The starting design is an antibody Fv modelled against a mostly helical patch of 5-carboxymethyl-2-hydroxymuconate isomerase from Gammaproteobacteria. Every structure and binding outcome here is computed, and none has been measured.

Target: MPHCILEYSAGVARQISKLSLLEAVFQGAQDSTLFADDDIKTRAICFDDYSCGANLQSVEGHEFVHVEIKILAGRNLEQRTTLSQQVLNRLSLLAISNLSMTVQITEIERQSYAKTIG

Starting design: VH: QVQLQESGPGLVKPSETLSVTCTVSGGSSSDIVTYLGWIRQPPGKGLEWIGSIINGRLTFYNPSLKSRVTISVDTSKNQFSLKLSSVTAADTAVYYCARADYLDPRSPSGGGVKPFDHWGQGTLVTVSS VL: DIQMTQSPSTLSASVGDSVTITCRASQSITNYLAWYQQKPGKAPKLLIYKASTLQSGVPSRFSGSGSGTEFTLTISSLQPDDFATYYCQQHWNFLYTFGQGTKLEIK

Structure prediction before any mutation:
């Protein structure tokens, strides 16, 4: 834990590599100091069909990046706020044009969470 | 140890463009391209962040100044520059360049944006007829 | 835009005293707060970052505390070299803002 899920529009993919996006999310999670490095899991999905506001017809239309970070419940508001801001800060360094960036923290129930150790 | 040295015009007329240059020396070759900022201080007043340039290309500007500010880098000369257009007497200040970096996420204090840890000596620019 | 407010504006103290300067942020910045010292005619010098971490070479009589919106800088056993102006600054995001400053004067 955490599970960091990056959703982004196809126009973002034309500006920057998926690996750069995932690295930024990983580094932002590291900056929060909430997790061991080996526990941070990142993944991404690109949306070919999307809209951002009213500019559906523009070749240089508005784009989005949204990150949902699923964490086990128990962190307080300041810890969760640090996590979302540090991920946002790292994403901001990628210099992507016409971009809406958002980061969401979702708490998961500890008692029903299961994992293996390899 | 990184060193920062400002150079500026001393005097600029109202409505013209103020231009200040910072020369970066004494550090690693990557210091000119990390996180560099401009901060100003009107005589007898507090500090105001003007803007920063990160990795030689990504700029952040103080929203109150954004329409008038340009920050650029010349890596061949280890210099970065501030241009402030349409100046008035309110732009009279000491102009500082400064450097920051990212905090190591493995450190006890954690990661994130580091504040400015190296500063130039400042250069006074007066806006007057 | 995150506003930073310091108090007091001016503080008088004697060598050997302990003093506390406060800084308030207009929104939570967690612990991403820095303190600077500035002497007349000189550039600011970083003292503390992340609310409580001393910059290398800063004497241990300087300490910082706080999180969220309320922060303090404490200087214990004041030395003559400590009479200066102190600024707080948020480093929560890339749009840095400074407090207006606190002048520490010799009594």
């Amino acid at each position: 834990m955490p599970h960091c899920i990056l959703e982004y529009s196809a126009g973002v993919a034309r500006q920057i590599s998926k690996l750069s996006l995932l690295e930024a999310v990983f580094q932002g999670a590291q900056d929060s100091t909430l997790f061991a490095d080996d526990d941070i899991k990142t993944r991404a999905i690109c949306f070919d069909d999307y809209s951002c506001g009213a500019n559906l017809q523009s070749v240089e239309g508005h784009e989005f990046v949204h990150v949902e970070i699923k964490i086990l419940a128990g962190r307080n508001l300041e810890q969760r706020t640090t996590l979302s801001q540090q991920v946002l800060n790292r994403l901001s360094l990628l210099a992507i044009s016409n971009l809406s960036m958002t980061v969401q923290i979702t708490e998961i129930e500890r008692q029903s969470y299961a994992k293996t150790i390899g | 140890q990184v060193q920062l040295q400002e150079s500026g015009p001393g005097l600029v007329k109202p409505s013209e463009t103020l231009s200040v240059t910072c020369t970066v020396s004494g550090g690693s070759s990557s210091d000119i391209v990390t996180y560099l900022g401009w901060i100003r201080q009107p005589p007898g007043k507090g500090l105001e962040w003007i803007g920063s340039i990160i990795n030689g290309r990504l700029t952040f500007y103080n929203p109150s100044l954004k329409s008038r500010v340009t920050i650029s880098v010349d890596t061949s000369k280890n210099q970065f520059s501030l241009k402030l257009s349409s100046v008035t007497a309110a732009d009279t200040a000491v102009y500082y360049c400064a450097r920051a970096d990212y905090l190591d996420p493995r450190s006890p204090s954690g990661g994130g944006v580091k504040p400015f840890d190296h500063w130039g000596q400042g250069t006074l620019v007066t806006v007057s007829s | 835009d995150i506003q930073m407010t310091q108090s007091p504006s001016t503080l008088s103290a004697s060598v050997g005293d302990s003093v506390t300067i406060t800084c308030r942020a207009s929104q939570s910045i967690t612990n991403y707060l820095a303190w600077y010292q500035q002497k007349p005619g000189k550039a600011p010098k970083l003292l503390i970052y992340k609310a409580s971490t001393l910059q290398s070479g800063v004497p241990s009589r300087f300490s910082g505390s706080g999180s969220g919106t309320e922060f303090t800088l404490t200087i214990s056993s004041l030395q003559p070299d400590d009479f200066a102006t102190y600024y707080c600054q948020q480093h929560w995001n890339f749009l840095y803002t400074f407090g207006q400053g606190t002048k520490l004067e010799i009594k």

Numbering runs sequentially along each chain rather than by an antibody scheme. Heavy Ile54, Leu58 and Tyr102 gather with light Phe94 around target Leu93. In CDR-H3, heavy Pro105 rests on target Gln30 and Asp31, heavy Arg106 forms a salt bridge with target Asp37, and heavy Gly111 hydrogen-bonds to target Asp31, backbone to backbone. Light Thr30, Tyr32, Ser67 and Trp92 line the target's helical stretch from Glu78 to Asn89. This Fv is the first baseline, and only a design that improves on the baseline replaces it.

When heavy Y102S, light W92Y and light N93T are applied, predicted binding weakens sharply. In the baseline, heavy Tyr102 lies against target Arg90 and Leu93, light Trp92 covers target Thr81, Thr82 and Gln85, and light Asn93 sits at the fringe. The variant cannot be placed reliably. Shrinking both aromatics plausibly costs packing, though no single swap can be blamed.

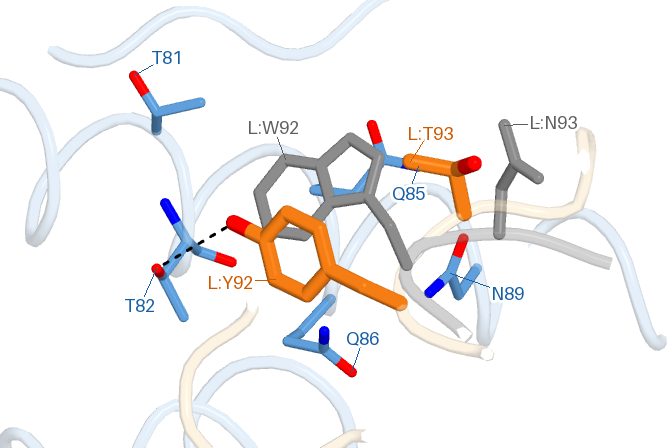
Light W92Y and N93T with target Thr81, Thr82, Gln85, Gln86 and Asn89, with old side chains in gray, new ones in orange and target residues in blue. The close-ups each come from a single predicted structure, whose polar contacts are dashed; the text follows the consensus of the predictions, so the two can differ.

With heavy F60L, P105S and R106K, the binder is expected to bind the target less avidly. Heavy Phe60 only grazes target Ser92, whereas the other positions supply the proline packing and salt bridge. Serine may loosen the loop, and lysine keeps arginine's charge without its hydrogen-bonding geometry, but the new pose is too uncertain to check either idea.

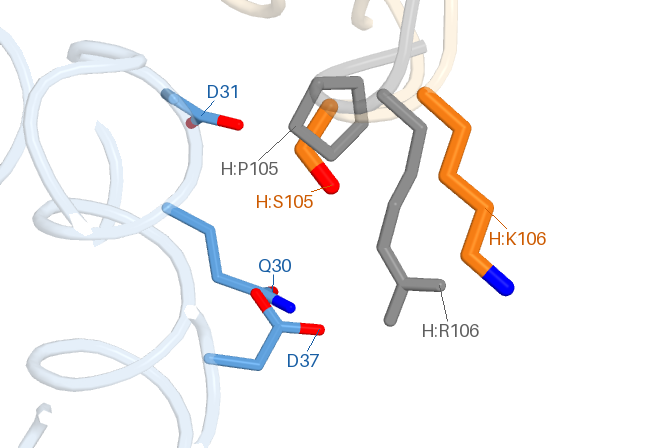
Heavy P105S and R106K with target Gln30, Asp31 and Asp37.

Light Y32W leaves the Fv a much weaker binder in the prediction. The original tyrosine leans on target Gln86, and no dependable arrangement emerges with tryptophan. The larger ring may not fit, or the hydroxyl may be missed.

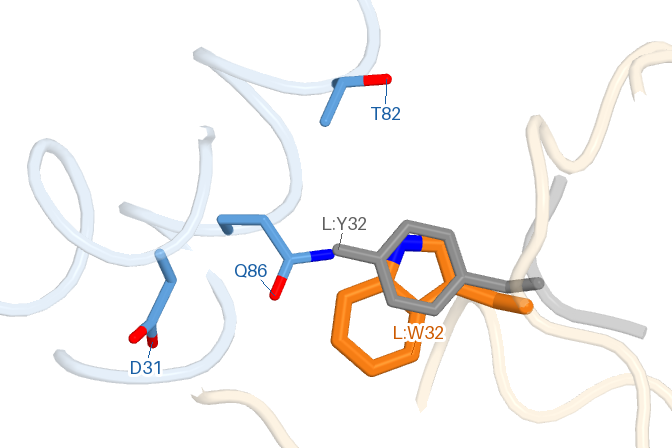
Light Y32W with target Asp31, Thr82 and Gln86.

Heavy F60P, heavy G111F and light F94Y together are flagged for a large predicted affinity loss. Proline constrains the backbone near the interface edge, phenylalanine adds bulk where glycine bonds to target Asp31, and a hydroxyl joins the ring facing target Asn89, Ser92 and Leu93. Any could hurt, and the new contacts are unresolved.

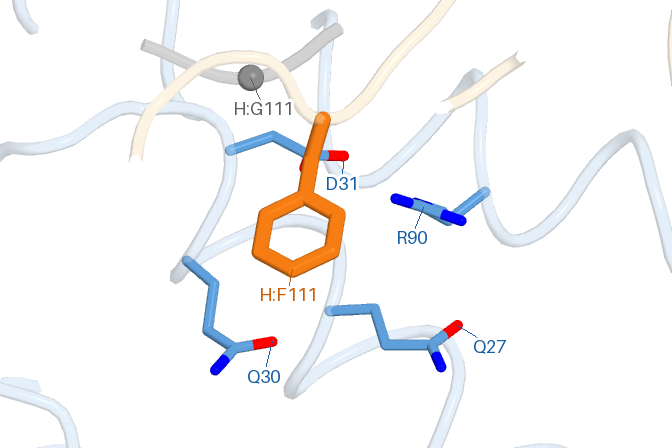
Heavy G111F, laid onto the earlier design's pose, with target Gln27, Gln30, Asp31 and Arg90.

Carrying heavy A100T and light N31K, the modelled complex appears more stable than the baseline. Light Asn31 has no lasting contact, but the lysine reaches target Glu78, where a long, positive side chain should suit the acidic surface. Heavy position 100 stays off the target, although an indirect contribution remains possible. Both swaps enter the baseline.

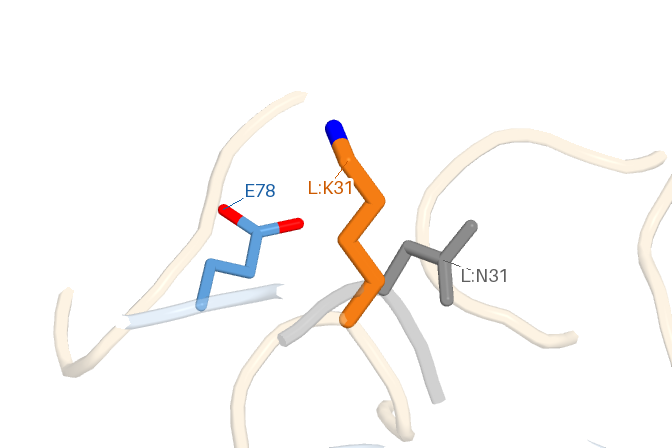
Light N31K with target Glu78.

The design with heavy V33I, heavy S109G and light W92F is set against the new baseline, and its computed binding is superior. Light Phe92 gives up target Thr82 but keeps the packing on Thr81 and Gln85, and its backbone still bonds to target Asn89, so a smaller ring seems sufficient. Heavy Gly109 now brushes target Thr33, while heavy position 33 has no consistent contact before or after. The credit cannot be divided, and all three swaps carry forward.

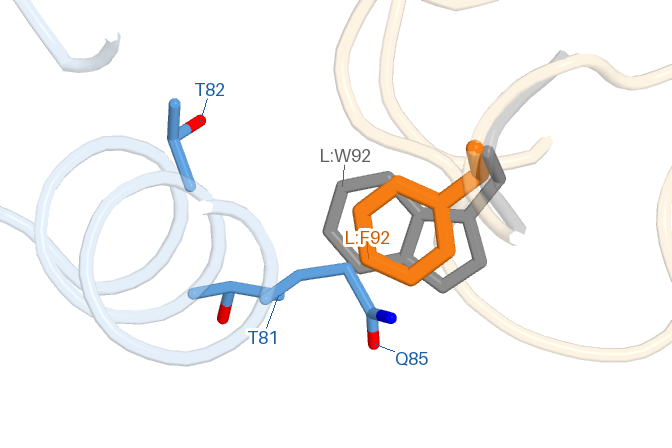
Light W92F with target Thr81, Thr82 and Gln85.

When heavy Y35I is applied, binding is predicted to strengthen. The tyrosine only skims target Leu93, the isoleucine makes no persistent contact, and heavy Phe60 loses its packing against target Ser92. These contacts do not explain the gain. The swap joins the baseline.

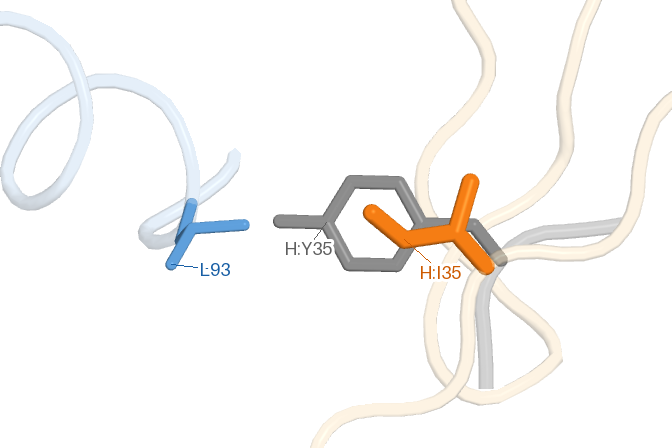
Heavy Y35I with target Leu93.

With heavy L58N, heavy P105N and light N93S, the binder is expected to hold the target less avidly. Heavy Asn58 trades packing on target Leu93 and Ala95 for hydrogen bonds to the backbone of target Ser92, Leu93 and Leu94. Heavy Asn105 keeps the proline's contacts and adds a bond to target Gln30, heavy Phe60 regains target Ser92, and light position 93 stays peripheral. New hydrogen bonds need not help: polar groups must shed water to form them, which may leave too little gain to offset lost nonpolar packing.

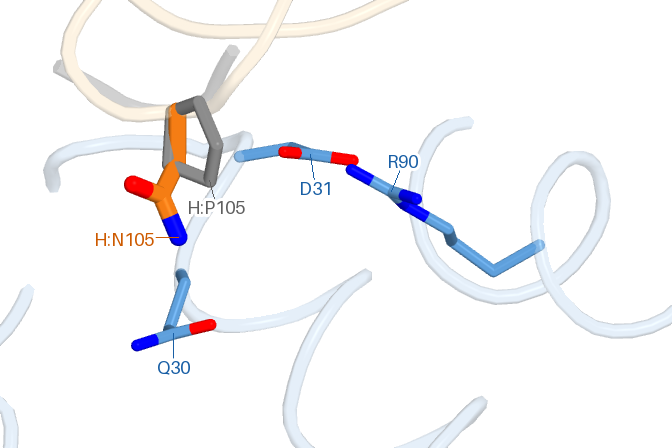
Heavy P105N with target Gln30, Asp31 and Arg90.

Heavy G111L leaves the Fv a far weaker predicted binder. In this baseline, the glycine backbone bonds to both target Asp31 and Gln86. Leucine keeps neither interaction, and heavy Pro105 slips off target Gln30. The loop probably needs glycine's small size or backbone freedom to approach so closely.

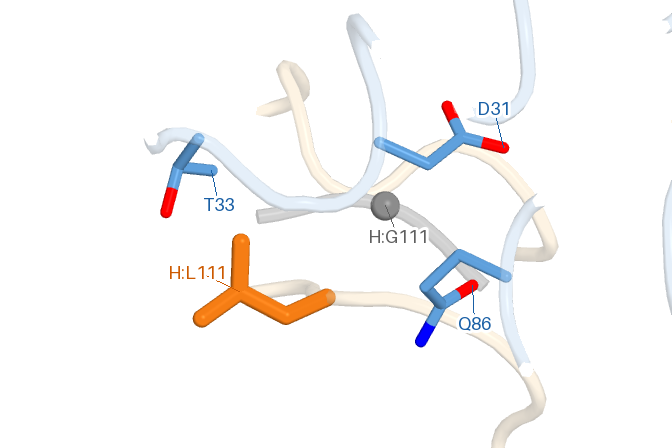
Heavy G111L with target Asp31, Thr33 and Gln86.

Heavy R57Y with light T30K is flagged for a steep loss of computed affinity. Heavy Arg57 lightly contacts target Leu93 and Ala95, while light Thr30 nestles against target Glu78 and Thr81. Lysine might seem suited to that glutamate, yet it could crowd a site that threonine already fills. With paired swaps and no trustworthy pose, the cause stays open.

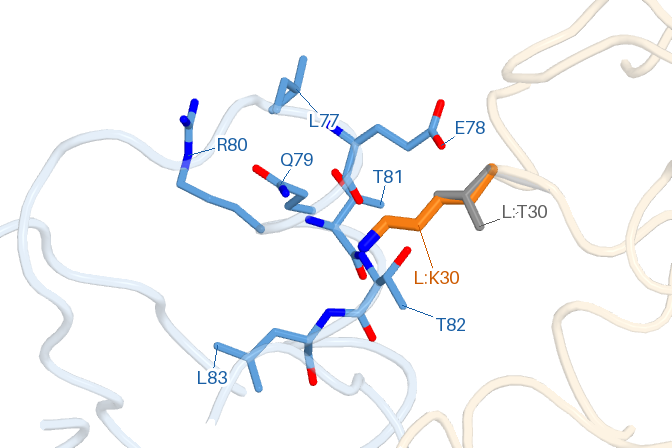
Light T30K, laid onto the earlier design's pose, with target residues Leu77 through Leu83.

Carrying heavy R57L, G110Y and G111R, the modelled complex appears much less stable than the baseline. Heavy positions 57 and 110 lose their faint contacts. Heavy Arg111 lies against target Gln30 and Asp31 without the glycine's backbone bonds, and heavy Pro105 loses those same partners, suggesting that the arginine displaces part of its own loop.

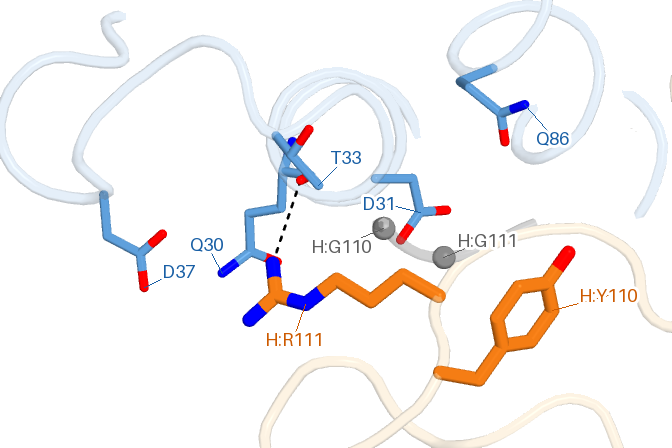
Heavy G111R and G110Y with target Gln30, Asp31, Thr33, Asp37 and Gln86.

The light F94T design is set against the baseline, and its predicted binding is markedly inferior. Phenylalanine spans target Asn89, Ser92 and Leu93, whereas threonine scarcely reaches Asn89. Heavy Phe60 picks up target Ser92, but that apparently cannot replace the ring's broad nonpolar surface.

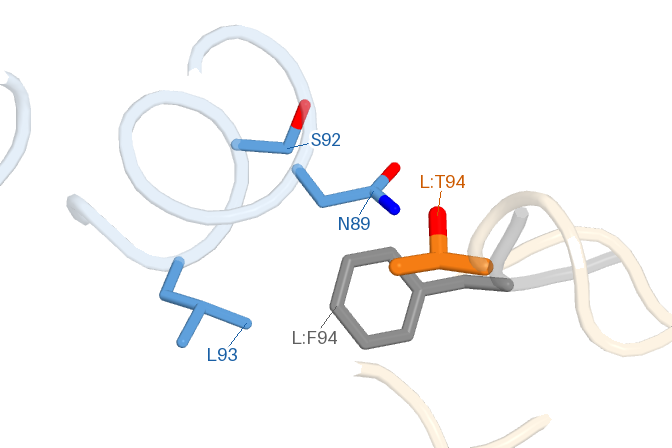
Light F94T with target Asn89, Ser92 and Leu93.

When heavy G111Y, light N93S and light F94V are applied, binding is expected to weaken greatly. The variant's placement is uncertain, but beyond changing the peripheral asparagine, it removes both the backbone-bonding glycine and the ring beside target Leu93. The result agrees with the single swaps at those positions.

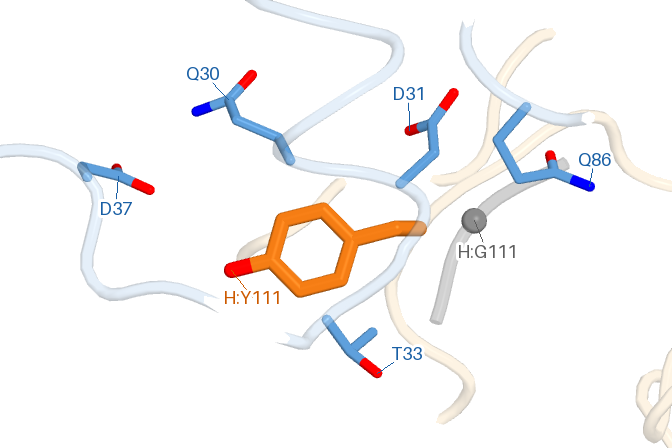
Heavy G111Y with target Gln30, Asp31, Thr33, Asp37 and Gln86.

With light F92Y, the binder is predicted to bind far less avidly. Tyrosine preserves the packing on target Thr81 and Gln85 and the backbone bond to target Asn89, so local contacts do not explain the drop. Elsewhere, heavy Gly111 loses its bond to target Gln86. The added hydroxyl may shift how the whole Fv sits.

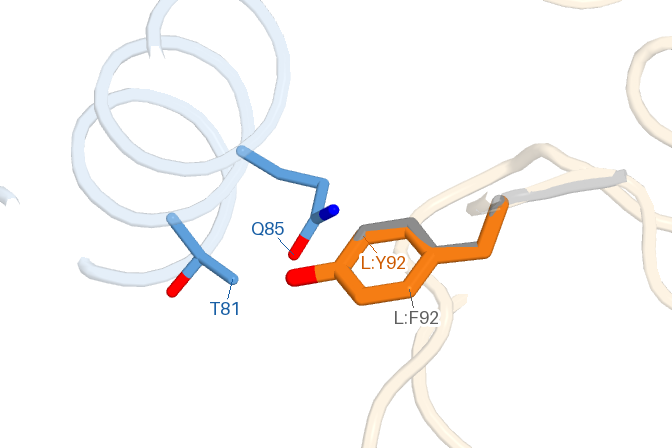
Light F92Y with target Thr81 and Gln85.

Heavy L58W and Y102H leave the Fv a much weaker binder in the prediction. Both original residues press against target Leu93. Tryptophan may overfill that space, and histidine offers a smaller, more polar ring, but no reliable structure confirms either explanation.

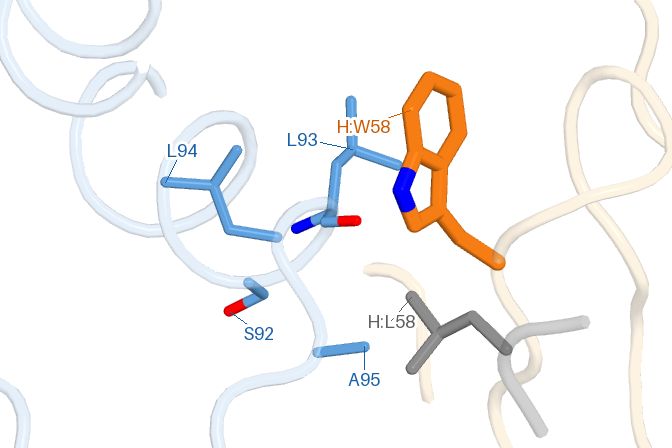
Heavy L58W with target Ser92, Leu93, Leu94 and Ala95.

The best design overall is the baseline established by heavy Y35I, which also carries heavy V33I, A100T and S109G and light N31K and W92F. Its predicted binding is far better than the start's, and its interface is modelled with confidence.

Final design: VH: QVQLQESGPGLVKPSETLSVTCTVSGGSSSDIITILGWIRQPPGKGLEWIGSIINGRLTFYNPSLKSRVTISVDTSKNQFSLKLSSVTAADTAVYYCARTDYLDPRSPGGGGVKPFDHWGQGTLVTVSS VL: DIQMTQSPSTLSASVGDSVTITCRASQSITKYLAWYQQKPGKAPKLLIYKASTLQSGVPSRFSGSGSGTEFTLTISSLQPDDFATYYCQQHFNFLYTFGQGTKLEIK

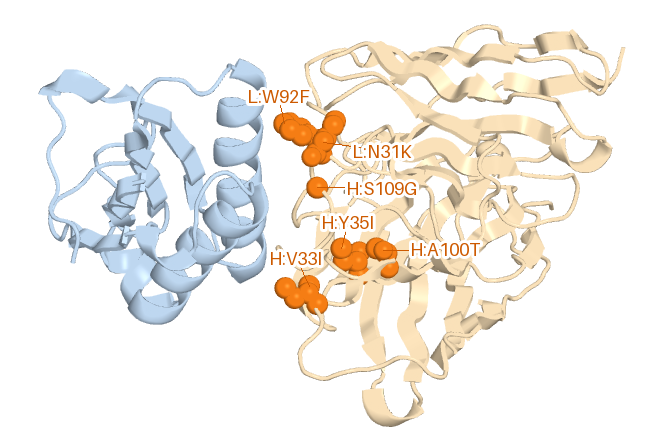
The final complex, with the target in pale blue, the binder in pale orange and side chains that differ from the start as orange spheres.

The predictions favor a nonpolar cluster around target Leu93, built from heavy Ile54, Leu58 and Tyr102 and light Phe94, with heavy Ile33 joining in the final model. Along the target helix, they favor light Phe92 on target Thr81 and Gln85, light Tyr32 hydrogen-bonding to target Gln86, and the small, polar light Thr30 and Ser67 beside target Glu78. At target Gln30 and Asp31, they favor a close-lying CDR-H3, with heavy Pro105 packing and heavy Gly111 bonding through its backbone. Isoleucine is preferred to tyrosine at heavy 35, for unclear reasons. The case for charge pairing is thinner, since neither light Lys31 nor heavy Arg106 is among the final model's main contacts.

The clearest things to avoid, according to these predictions, are bulk at heavy 111, a small side chain at light 94, tryptophan at light 32 and tyrosine at light 92. Combined swaps also argue, less directly, against trading the packing around target Leu93 for polar contacts.